Researcher: A leucine at the end of a helix offers a hydrophobic foothold in a largely polar site on our target, a DUF6538 domain-containing protein from Bradyrhizobium.

The target sequence is: MGLIKDKNGTYYAQRKVTERLQEAVARVLNTGRDRQVFLKKSLGTKHLKAANVAVTHVLADFDRTLADAEALLKDRPVIPIAERCANKAHGRNLLRGSVGE

The starting antibody Fv, numbered sequentially along each chain, is: VH: EVHLVESGGGLVQPGRSLRLSCAASGFTLSSYKMHWVRQAPGKGLEWVSDIPRSVDDGGYADSVKGRFTVSRDNAKNSLYLQMNSLRGEDTAIYYCAKDSRGSPNSLYYYMDVWGQGTTVTVSS VL: DIQMTQSPILLSASVGDRVTITCRASQSISSYLNWYQQRTNGSPRLLIYAASKLASGVPSRFSGSGSGTDFTLTINSLQPDDEADYYCQQGGGSNRYTFGAGTRLEIK

This is the structural model for those sequences.
Amino acid sequence: MGLIKDKNGTYYAQRKVTERLQEAVARVLNTGRDRQVFLKKSLGTKHLKAANVAVTHVLADFDRTLADAEALLKDRPVIPIAERCANKAHGRNLLRGSVGE
Amino acid sequence: EVHLVESGGGLVQPGRSLRLSCAASGFTLSSYKMHWVRQAPGKGLEWVSDIPRSVDDGGYADSVKGRFTVSRDNAKNSLYLQMNSLRGEDTAIYYCAKDSRGSPNSLYYYMDVWGQGTTVTVSS
Amino acid sequence: DIQMTQSPILLSASVGDRVTITCRASQSISSYLNWYQQRTNGSPRLLIYAASKLASGVPSRFSGSGSGTDFTLTINSLQPDDEADYYCQQGGGSNRYTFGAGTRLEIK
């Protein structure tokens, strides 16, 4: 994990999600993806010193997201993603947790 | 105290683009999941897009995927919806809404603060 | 996507009545069901979250129940200010958010 600049010189933080957690993280974020490979968030600055200050809160947010994903794996999803549910899931229904279970 | 104000709506021709803004006050926008929800004239509510607090990647309803992009600017405490290739069926009042969830221990998502809306009309 | 079916579409009742609005999900959403109120020319307002939990500032005459696929919003002792459109919404058990088509409540 590290600070990365985009094309515009804006810093962002990025962390690769271990394969085991990728489906659970996607569920926690609940944006319609089957798997989340990276946690990625802009730090809102082009200045390295400001980026180093801002990154602490973003890393804490990443850690909380990963902890939620761990908790989800230990607890069964309250709403299972049915392998036979109505086609709400172009791979992305609430029952996506069963895809990697 | 907690307040959301949408802007940028207007009359546009089909095929054109429009960018909506949502200014937040009384809370740090990037600490919450945020939503765009629309309502066509005389119709019900339709979820359009969200952006999680943890990442910049947004989610989209199938009806807008590929045409709309949600983003935020933490320095301006603002949420945006870029709407490209607009169609007549995109005509609606567009609301931004704050999710209540700041805690990692529950997966309950609900929209506890809503803006007043901004009207988009797509007409020839 | 999970489909949310509300009934009735239109409901007419008198002050003091008890009314019930139902919402059915096309697949189980456990208790991840929210209810919103929208008065004429107003923005939506959260009433109930997690099927049965009352949002801050909402009068106790509103209540929600249900789990799985079948959910109910109940309004006891109907008041004039309750005239509004009501929407259910699945809000966290799926990878998407889906609203019901709405129920219009008119006060006689």

How do they meet?

Modeller: All structures and outcomes here are computed, by predicting each complex and scoring its interface, rather than measured. That leucine, target Leu29, lies against heavy-chain Ser54 and Val55 in CDR-H2, while heavy-chain Asp56 hydrogen-bonds to a target strand. CDR-H3 reaches target Val28, Asp68 and Leu72, and CDR-L3 meets target Asn30.

Researcher: What does heavy-chain Lys33Glu with light-chain Asn95Gln do?

Modeller: It underperforms the starting baseline in silico. The CDR-H1 lysine only grazes target Leu29 and Asn30, and the CDR-L3 asparagine brushes target Thr31 and Gly32. The variant cannot be placed reliably, and these faint contacts don't explain the loss.

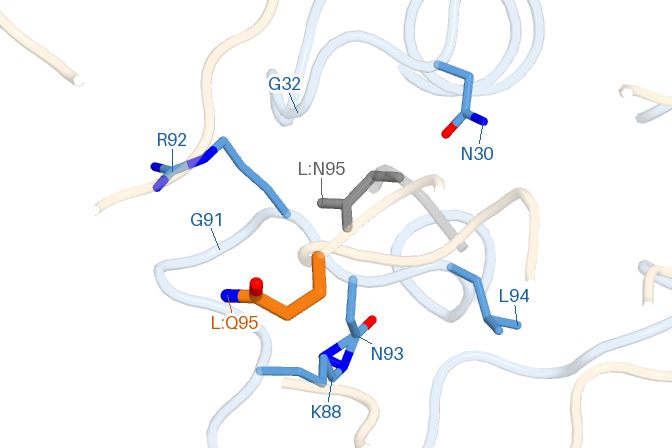
Light-chain Asn95Gln is overlaid on the earlier pose near target Asn30 and Gly32, with the old side chain gray, the new orange and the target blue. These views use one predicted model apiece and draw its polar contacts as dashes; the text follows the consensus of the predictions, so the two can differ.

Researcher: And heavy-chain Asp56Gln/Leu107Glu with light-chain Gly93Trp?

Modeller: That is a poorer predicted binder, with no dependable pose. The aspartate hydrogen-bonds to the backbone of target Lys40 and Ser42, the CDR-H3 leucine rests on target Leu72, and the CDR-L3 glycine has no lasting contact. Putting charge against a hydrophobic residue may contribute.

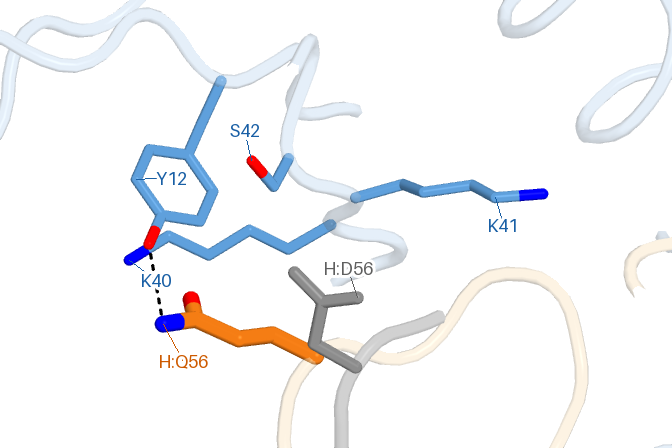
Heavy-chain Asp56Gln is shown with target Lys40, Lys41 and Ser42.

Researcher: What about heavy-chain Val55Ala/Tyr109Leu with light-chain Ser94Tyr?

Modeller: It is computed to be unfavorable, and its placement is uncertain. Alanine offers less surface than valine to target Leu29 and Leu39, and leucine lacks the hydroxyl that bonds the CDR-H3 tyrosine to target Val28's backbone. The CDR-L3 serine has no regular partner.

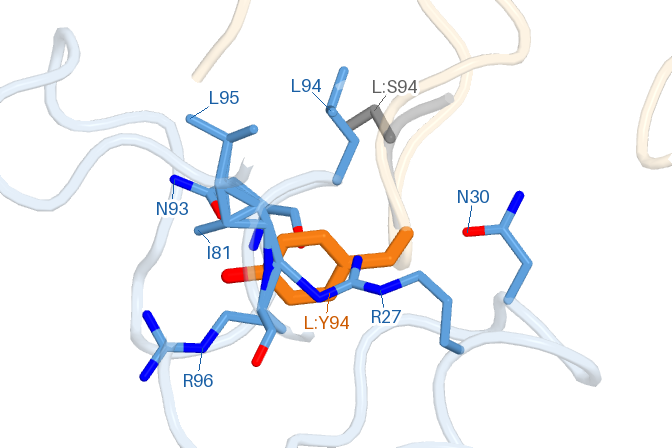
Light-chain Ser94Tyr is overlaid on the earlier pose near target Arg27 and Asn30.

Researcher: Heavy-chain Asp56Gln with light-chain Asn95Leu?

Modeller: The pair is inferior by the score, with no trustworthy pose. The asparagine's contacts are marginal, whereas the aspartate lies against target Lys41, where a longer, neutral glutamine may fit less well.

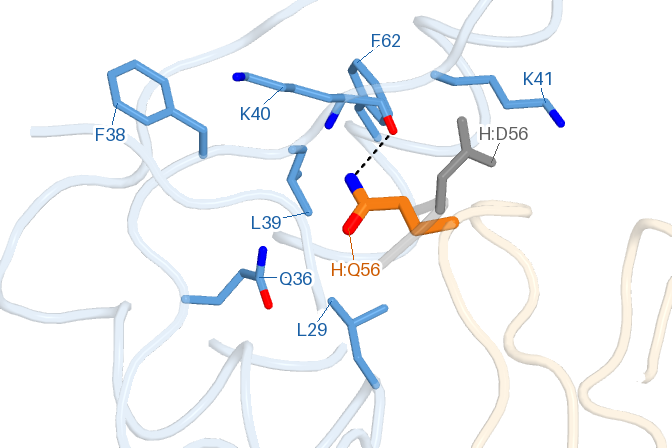
Heavy-chain Asp56Gln appears with target Leu39, Lys40 and Lys41.

Researcher: How does heavy-chain Asp56Ser/Asn105Lys with light-chain Gly92Asn fare?

Modeller: It is less likely to bind, by the model, and its contacts are unresolved. Serine may not reproduce the aspartate's bond to target Ser42. The original CDR-H3 asparagine has no stable contact, and the CDR-L3 glycine only skims target Asn30.

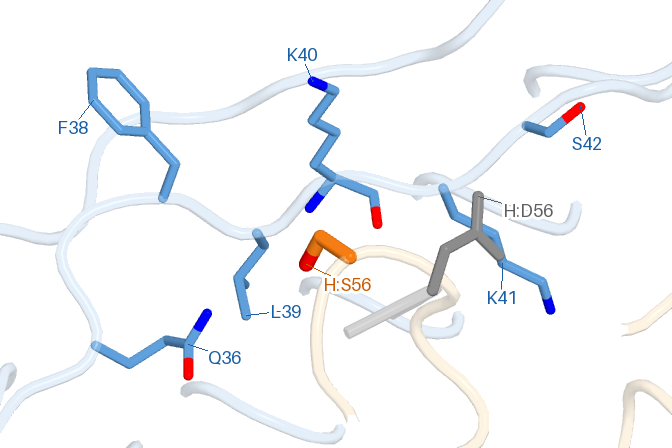
Heavy-chain Asp56Ser is overlaid on the earlier pose beside target Lys40, Lys41 and Ser42.

Researcher: And heavy-chain Ser54Gly with light-chain Gln27Asn?

Modeller: This underperforms in silico and finds no clear pose. Glycine removes the side chain that touches target Leu29 and hydrogen-bonds to target Thr65, and may loosen the loop. The CDR-L1 glutamine scarcely reaches target Ala86.

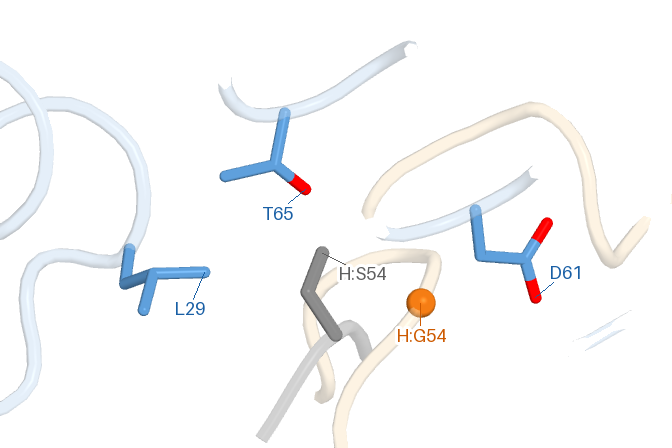
Heavy-chain Ser54Gly is shown with target Leu29, Asp61 and Thr65.

Researcher: What about heavy-chain Pro104Gly/Asn105Ser?

Modeller: It is a better predicted binder and becomes the baseline. Where proline only grazes target Asp68, glycine makes a backbone hydrogen bond, plausibly because it has the amide hydrogen proline lacks. Serine, replacing an unengaged asparagine, touches and hydrogen-bonds to target Asp75. The pose shifts, and the backbone of light-chain Gly92 bonds to target Arg27. Either CDR-H3 change could be responsible.

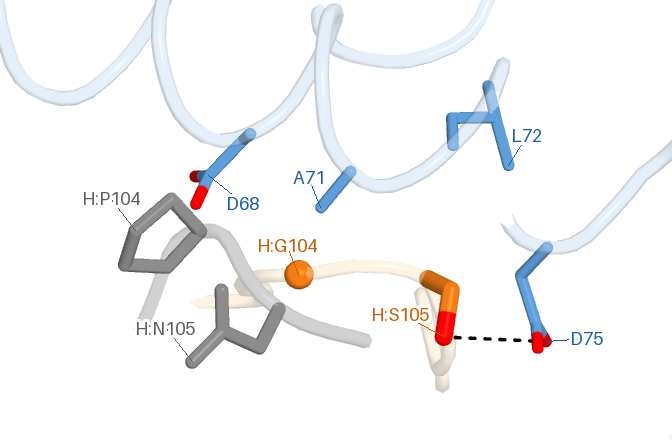
Heavy-chain Pro104Gly/Asn105Ser appears near target Asp68 and Asp75, with the old binder overlaid on the new pose.

Researcher: Heavy-chain Val55Thr/Gly102Lys/Tyr109Leu?

Modeller: That is computed to be strongly unfavorable, with no reliable placement. Threonine would bring a hydroxyl to hydrophobic target Leu29 and Leu39, lysine adds bulk where glycine skims target Asp68, and leucine cannot keep the tyrosine's bond to target Val28. Any of these might matter.

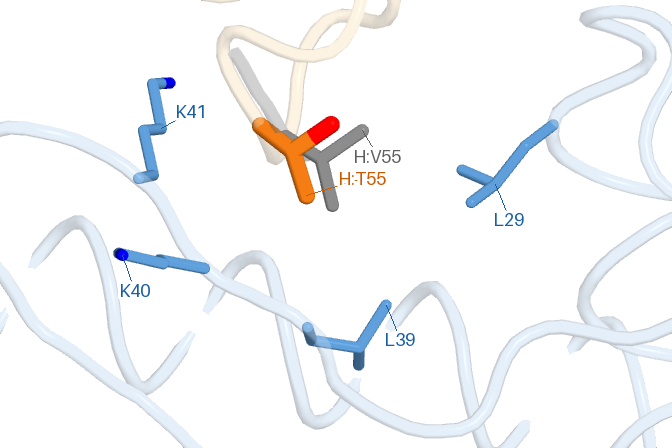
Heavy-chain Val55Thr is overlaid on the earlier pose beside target Leu29 and Leu39.

Researcher: How about heavy-chain Leu107Tyr/Tyr109Ile?

Modeller: It is a much poorer predicted binder, of uncertain pose. The baseline leucine nestles among target Arg27, Val28 and Leu72, where tyrosine may be too large. Isoleucine also has no hydroxyl to offer target Val28's backbone.

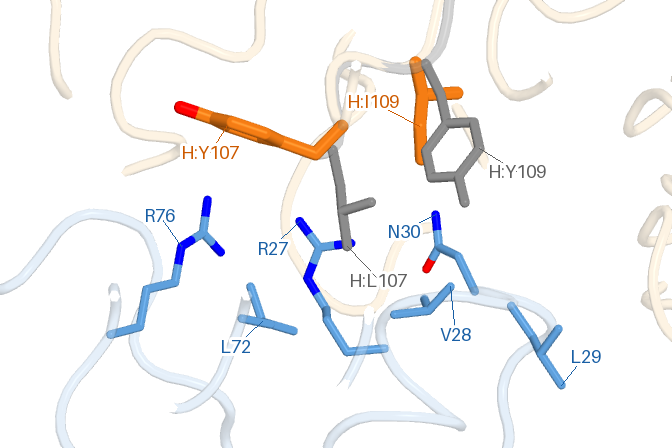
Heavy-chain Leu107Tyr/Tyr109Ile is overlaid on the earlier pose near target Arg27, Val28 and Leu72.

Researcher: And heavy-chain Ser30Leu/Ser54Arg?

Modeller: The variant is far inferior by the score and has no settled pose. Heavy-chain Ser30, in CDR-H1, bonds to target Lys41 through its backbone, which leucine could in principle preserve. Arginine, however, may crowd the spot where heavy-chain Ser54 bonds to target Thr65.

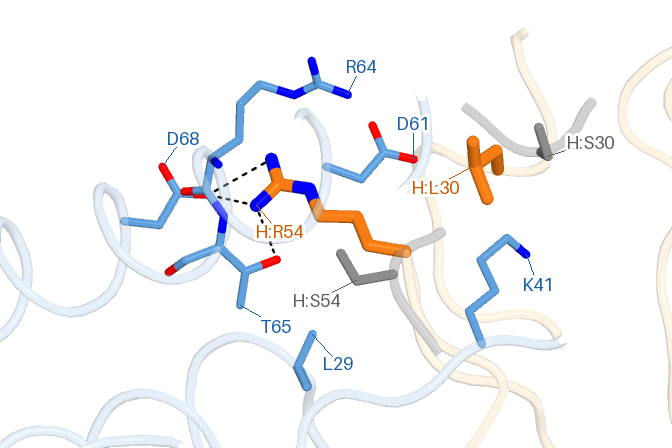
Heavy-chain Ser30Leu/Ser54Arg is shown with target Lys41, Asp61 and Thr65.

Researcher: What does heavy-chain Asp56Ser/Leu107Ser with light-chain Ser30Met do?

Modeller: It is much less likely to bind, by the model, and cannot be positioned with confidence. The small, polar serines probably weaken both the bond to target Ser42 and the packing around target Val28 and Leu72. The replaced CDR-L1 serine has no consistent contact.

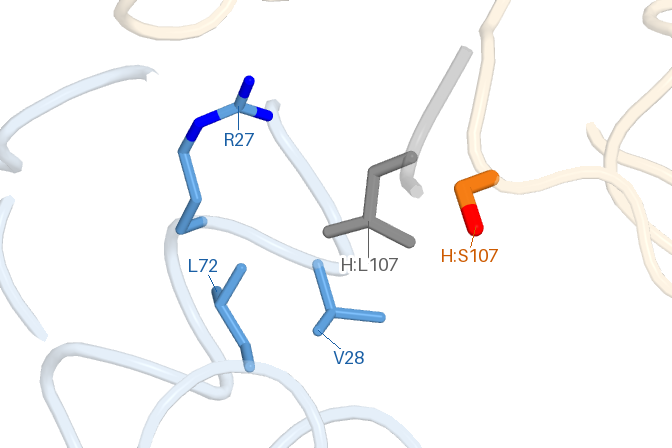
Heavy-chain Leu107Ser is overlaid on the earlier pose beside target Arg27, Val28 and Leu72.

Researcher: Heavy-chain Leu107Asn with light-chain Ser30Thr?

Modeller: This underperforms in silico. Asparagine loses the leucine's contacts with target Arg27, Val28 and Leu72, the pose moves, and light-chain Gly92 loses its bond to target Arg27. Light-chain position 30 is unengaged either way, so lost hydrophobic packing is the likelier cause.

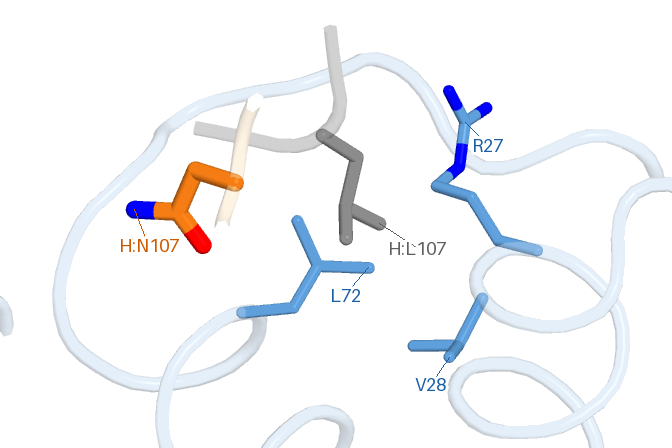
Heavy-chain Leu107Asn appears with target Arg27, Val28 and Leu72.

Researcher: And heavy-chain Arg101Gln with light-chain Gly93Tyr?

Modeller: It is superior by the score, so both changes join the baseline. The CDR-H3 arginine, initially paired with target Asp68, sits near target Arg64 in the outgoing baseline, so neutral glutamine may relieve repulsion. The glutamine only brushes target Val28, and the tyrosine target Arg27.

As the pose adjusts, the backbone of heavy-chain Ser54 gains bonds to target Lys40 and Asp61, and heavy-chain Tyr109 bonds to target Arg27's backbone. Heavy-chain Arg53 loses its backbone bond to target Lys41. The benefit may be partly indirect.

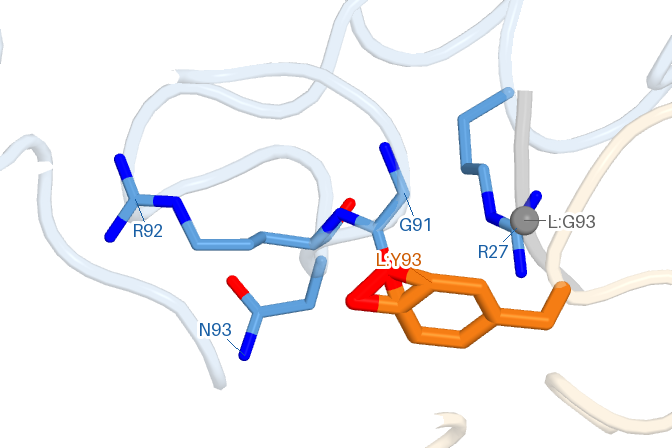
Light-chain Gly93Tyr is shown with target Arg27 and Arg92.

Researcher: How does heavy-chain Asp57Met/Ser105Phe fare?

Modeller: It is computed to be unfavorable. In CDR-H2, methionine lies against target Arg33 but gives up the aspartate's salt bridge, a plausible cost. Phenylalanine merely grazes target Asp68 and Ala71, adding little to serine's faint contact with the latter. The pose shifts, breaking the bond from light-chain Gly92 to target Arg27.

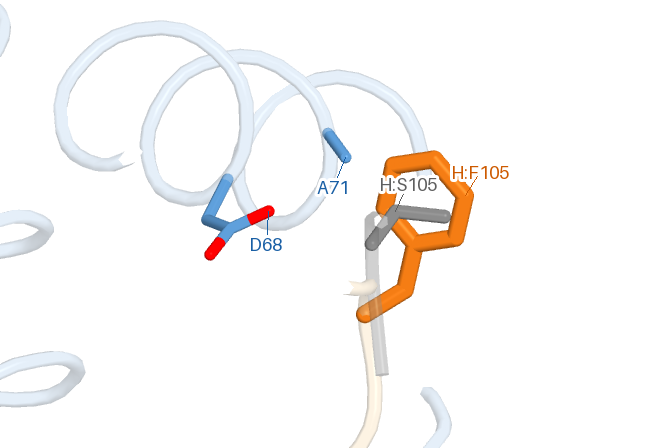
Heavy-chain Ser105Phe appears with target Asp68 and Ala71.

Researcher: What about heavy-chain Ser54Asp/Val55Ile/Asp57Glu?

Modeller: It is a far better predicted binder and becomes the baseline. The new aspartate keeps serine's bond to target Thr65 and lies against target Leu29 and Phe62, though near the like charge of target Asp61. Isoleucine brings more hydrophobic surface to target Leu29 and Leu39, and glutamate preserves the salt bridge with target Arg33.

In the shifted pose, heavy-chain Arg53 gains hydrogen bonds to target Lys41 and Asp61 but loses a salt bridge with target Asp68. Heavy-chain Asp56 loses its backbone pairing with target Lys40. A snugger CDR-H2 may outweigh those costs, but no single change can take the credit.

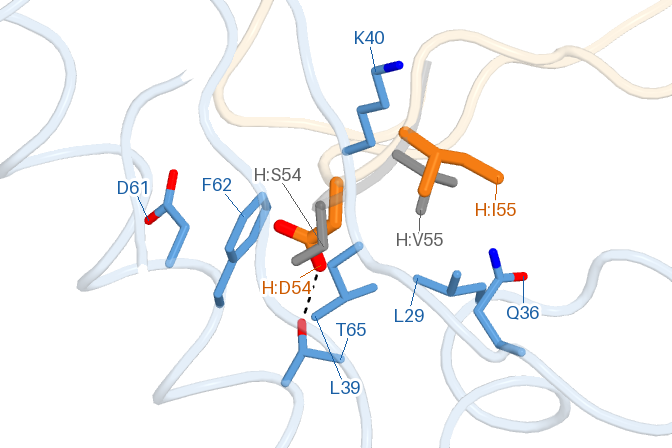
Heavy-chain Ser54Asp/Val55Ile is shown with target Leu29, Leu39, Phe62 and Thr65.

Researcher: Heavy-chain Asp54Ser with light-chain Tyr97Lys?

Modeller: That greatly underperforms in silico. Serine still bonds to target Thr65 but leans on target Asp61 instead of Leu29 and Phe62. In CDR-L3, lysine loses tyrosine's hydrogen bond to target Asn30. The pose moves, and heavy-chain Arg53 loses bonds to target Asp61 and Thr65, although heavy-chain Asp56 pairs with target Lys40 again. The reversion's share of the loss cannot be separated from the lysine's.

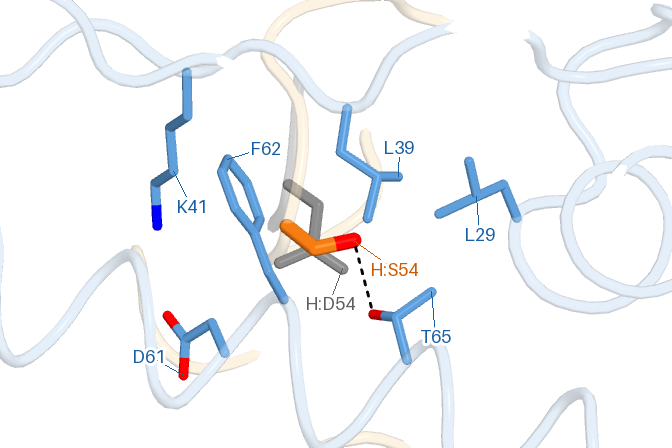
Heavy-chain Asp54Ser appears with target Leu29, Asp61, Phe62 and Thr65.

Researcher: And heavy-chain Asp99Glu/Leu107Met with light-chain Gly92Trp?

Modeller: It is far inferior by the score. Glutamate gives a previously unengaged CDR-H3 position a bond to target Asn30, while methionine keeps target Arg27 and Leu72 but loses Val28. Tryptophan trades glycine's backbone bonds to target Arg27 and Asn30 for packing and a bond at target Glu83. Heavy-chain Arg53 swaps target Asp61 for Asp68, and heavy-chain Ile55 leaves target Leu39. Added bulk may be displacing the binder.

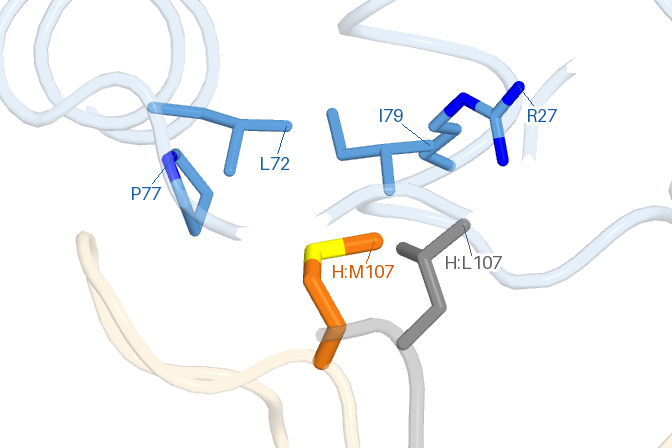
Heavy-chain Leu107Met appears near target Arg27 and Leu72, with the old binder overlaid on the new pose.

Researcher: Which design comes out best overall?

Modeller: The one carrying heavy-chain Ser54Asp/Val55Ile/Asp57Glu/Arg101Gln/Pro104Gly/Asn105Ser and light-chain Gly93Tyr. It is a far better predicted binder than the start, with a confidently modelled interface.

Its sequence is: VH: EVHLVESGGGLVQPGRSLRLSCAASGFTLSSYKMHWVRQAPGKGLEWVSDIPRDIDEGGYADSVKGRFTVSRDNAKNSLYLQMNSLRGEDTAIYYCAKDSQGSGSSLYYYMDVWGQGTTVTVSS VL: DIQMTQSPILLSASVGDRVTITCRASQSISSYLNWYQQRTNGSPRLLIYAASKLASGVPSRFSGSGSGTDFTLTINSLQPDDEADYYCQQGGYSNRYTFGAGTRLEIK

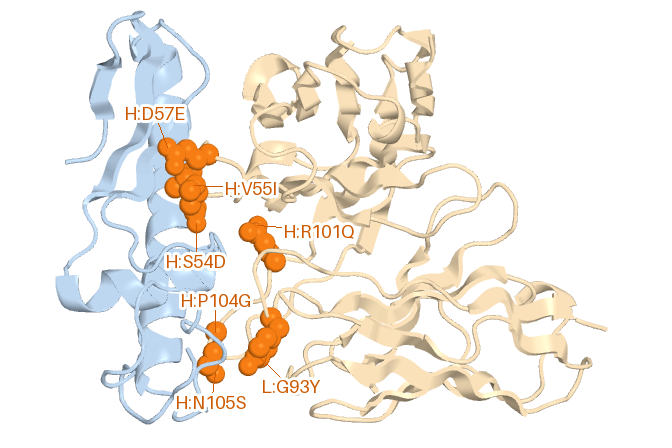
The whole final complex shows the target in pale blue and the binder in pale orange, with side chains that differ from the start as orange spheres.

Researcher: What does this target want from a binder?

Modeller: The changes come in groups, so individual preferences are inferences. The predictions favor two branched hydrophobic anchors: heavy-chain Ile55 against target Leu29 and Leu39, and heavy-chain Leu107 among target Arg27, Val28 and Leu72.

Around them, they favor acidic side chains in CDR-H2, with heavy-chain Asp54, Asp56 and Glu57 meeting target Thr65, Ser42 and Arg33 respectively. In CDR-H3, small heavy-chain Gly104 and Ser105 suit target Asp68 and Asp75, alongside a neutral heavy-chain position 101. Heavy-chain Tyr109 and light-chain Gly92 and Tyr97 supply hydrogen bonds along target Arg27 to Asn30.

The predictions argue against shrinking the anchors or making them polar, removing those acids or tyrosines, and putting bulky side chains at heavy-chain positions 54 and 105 or light-chain position 92.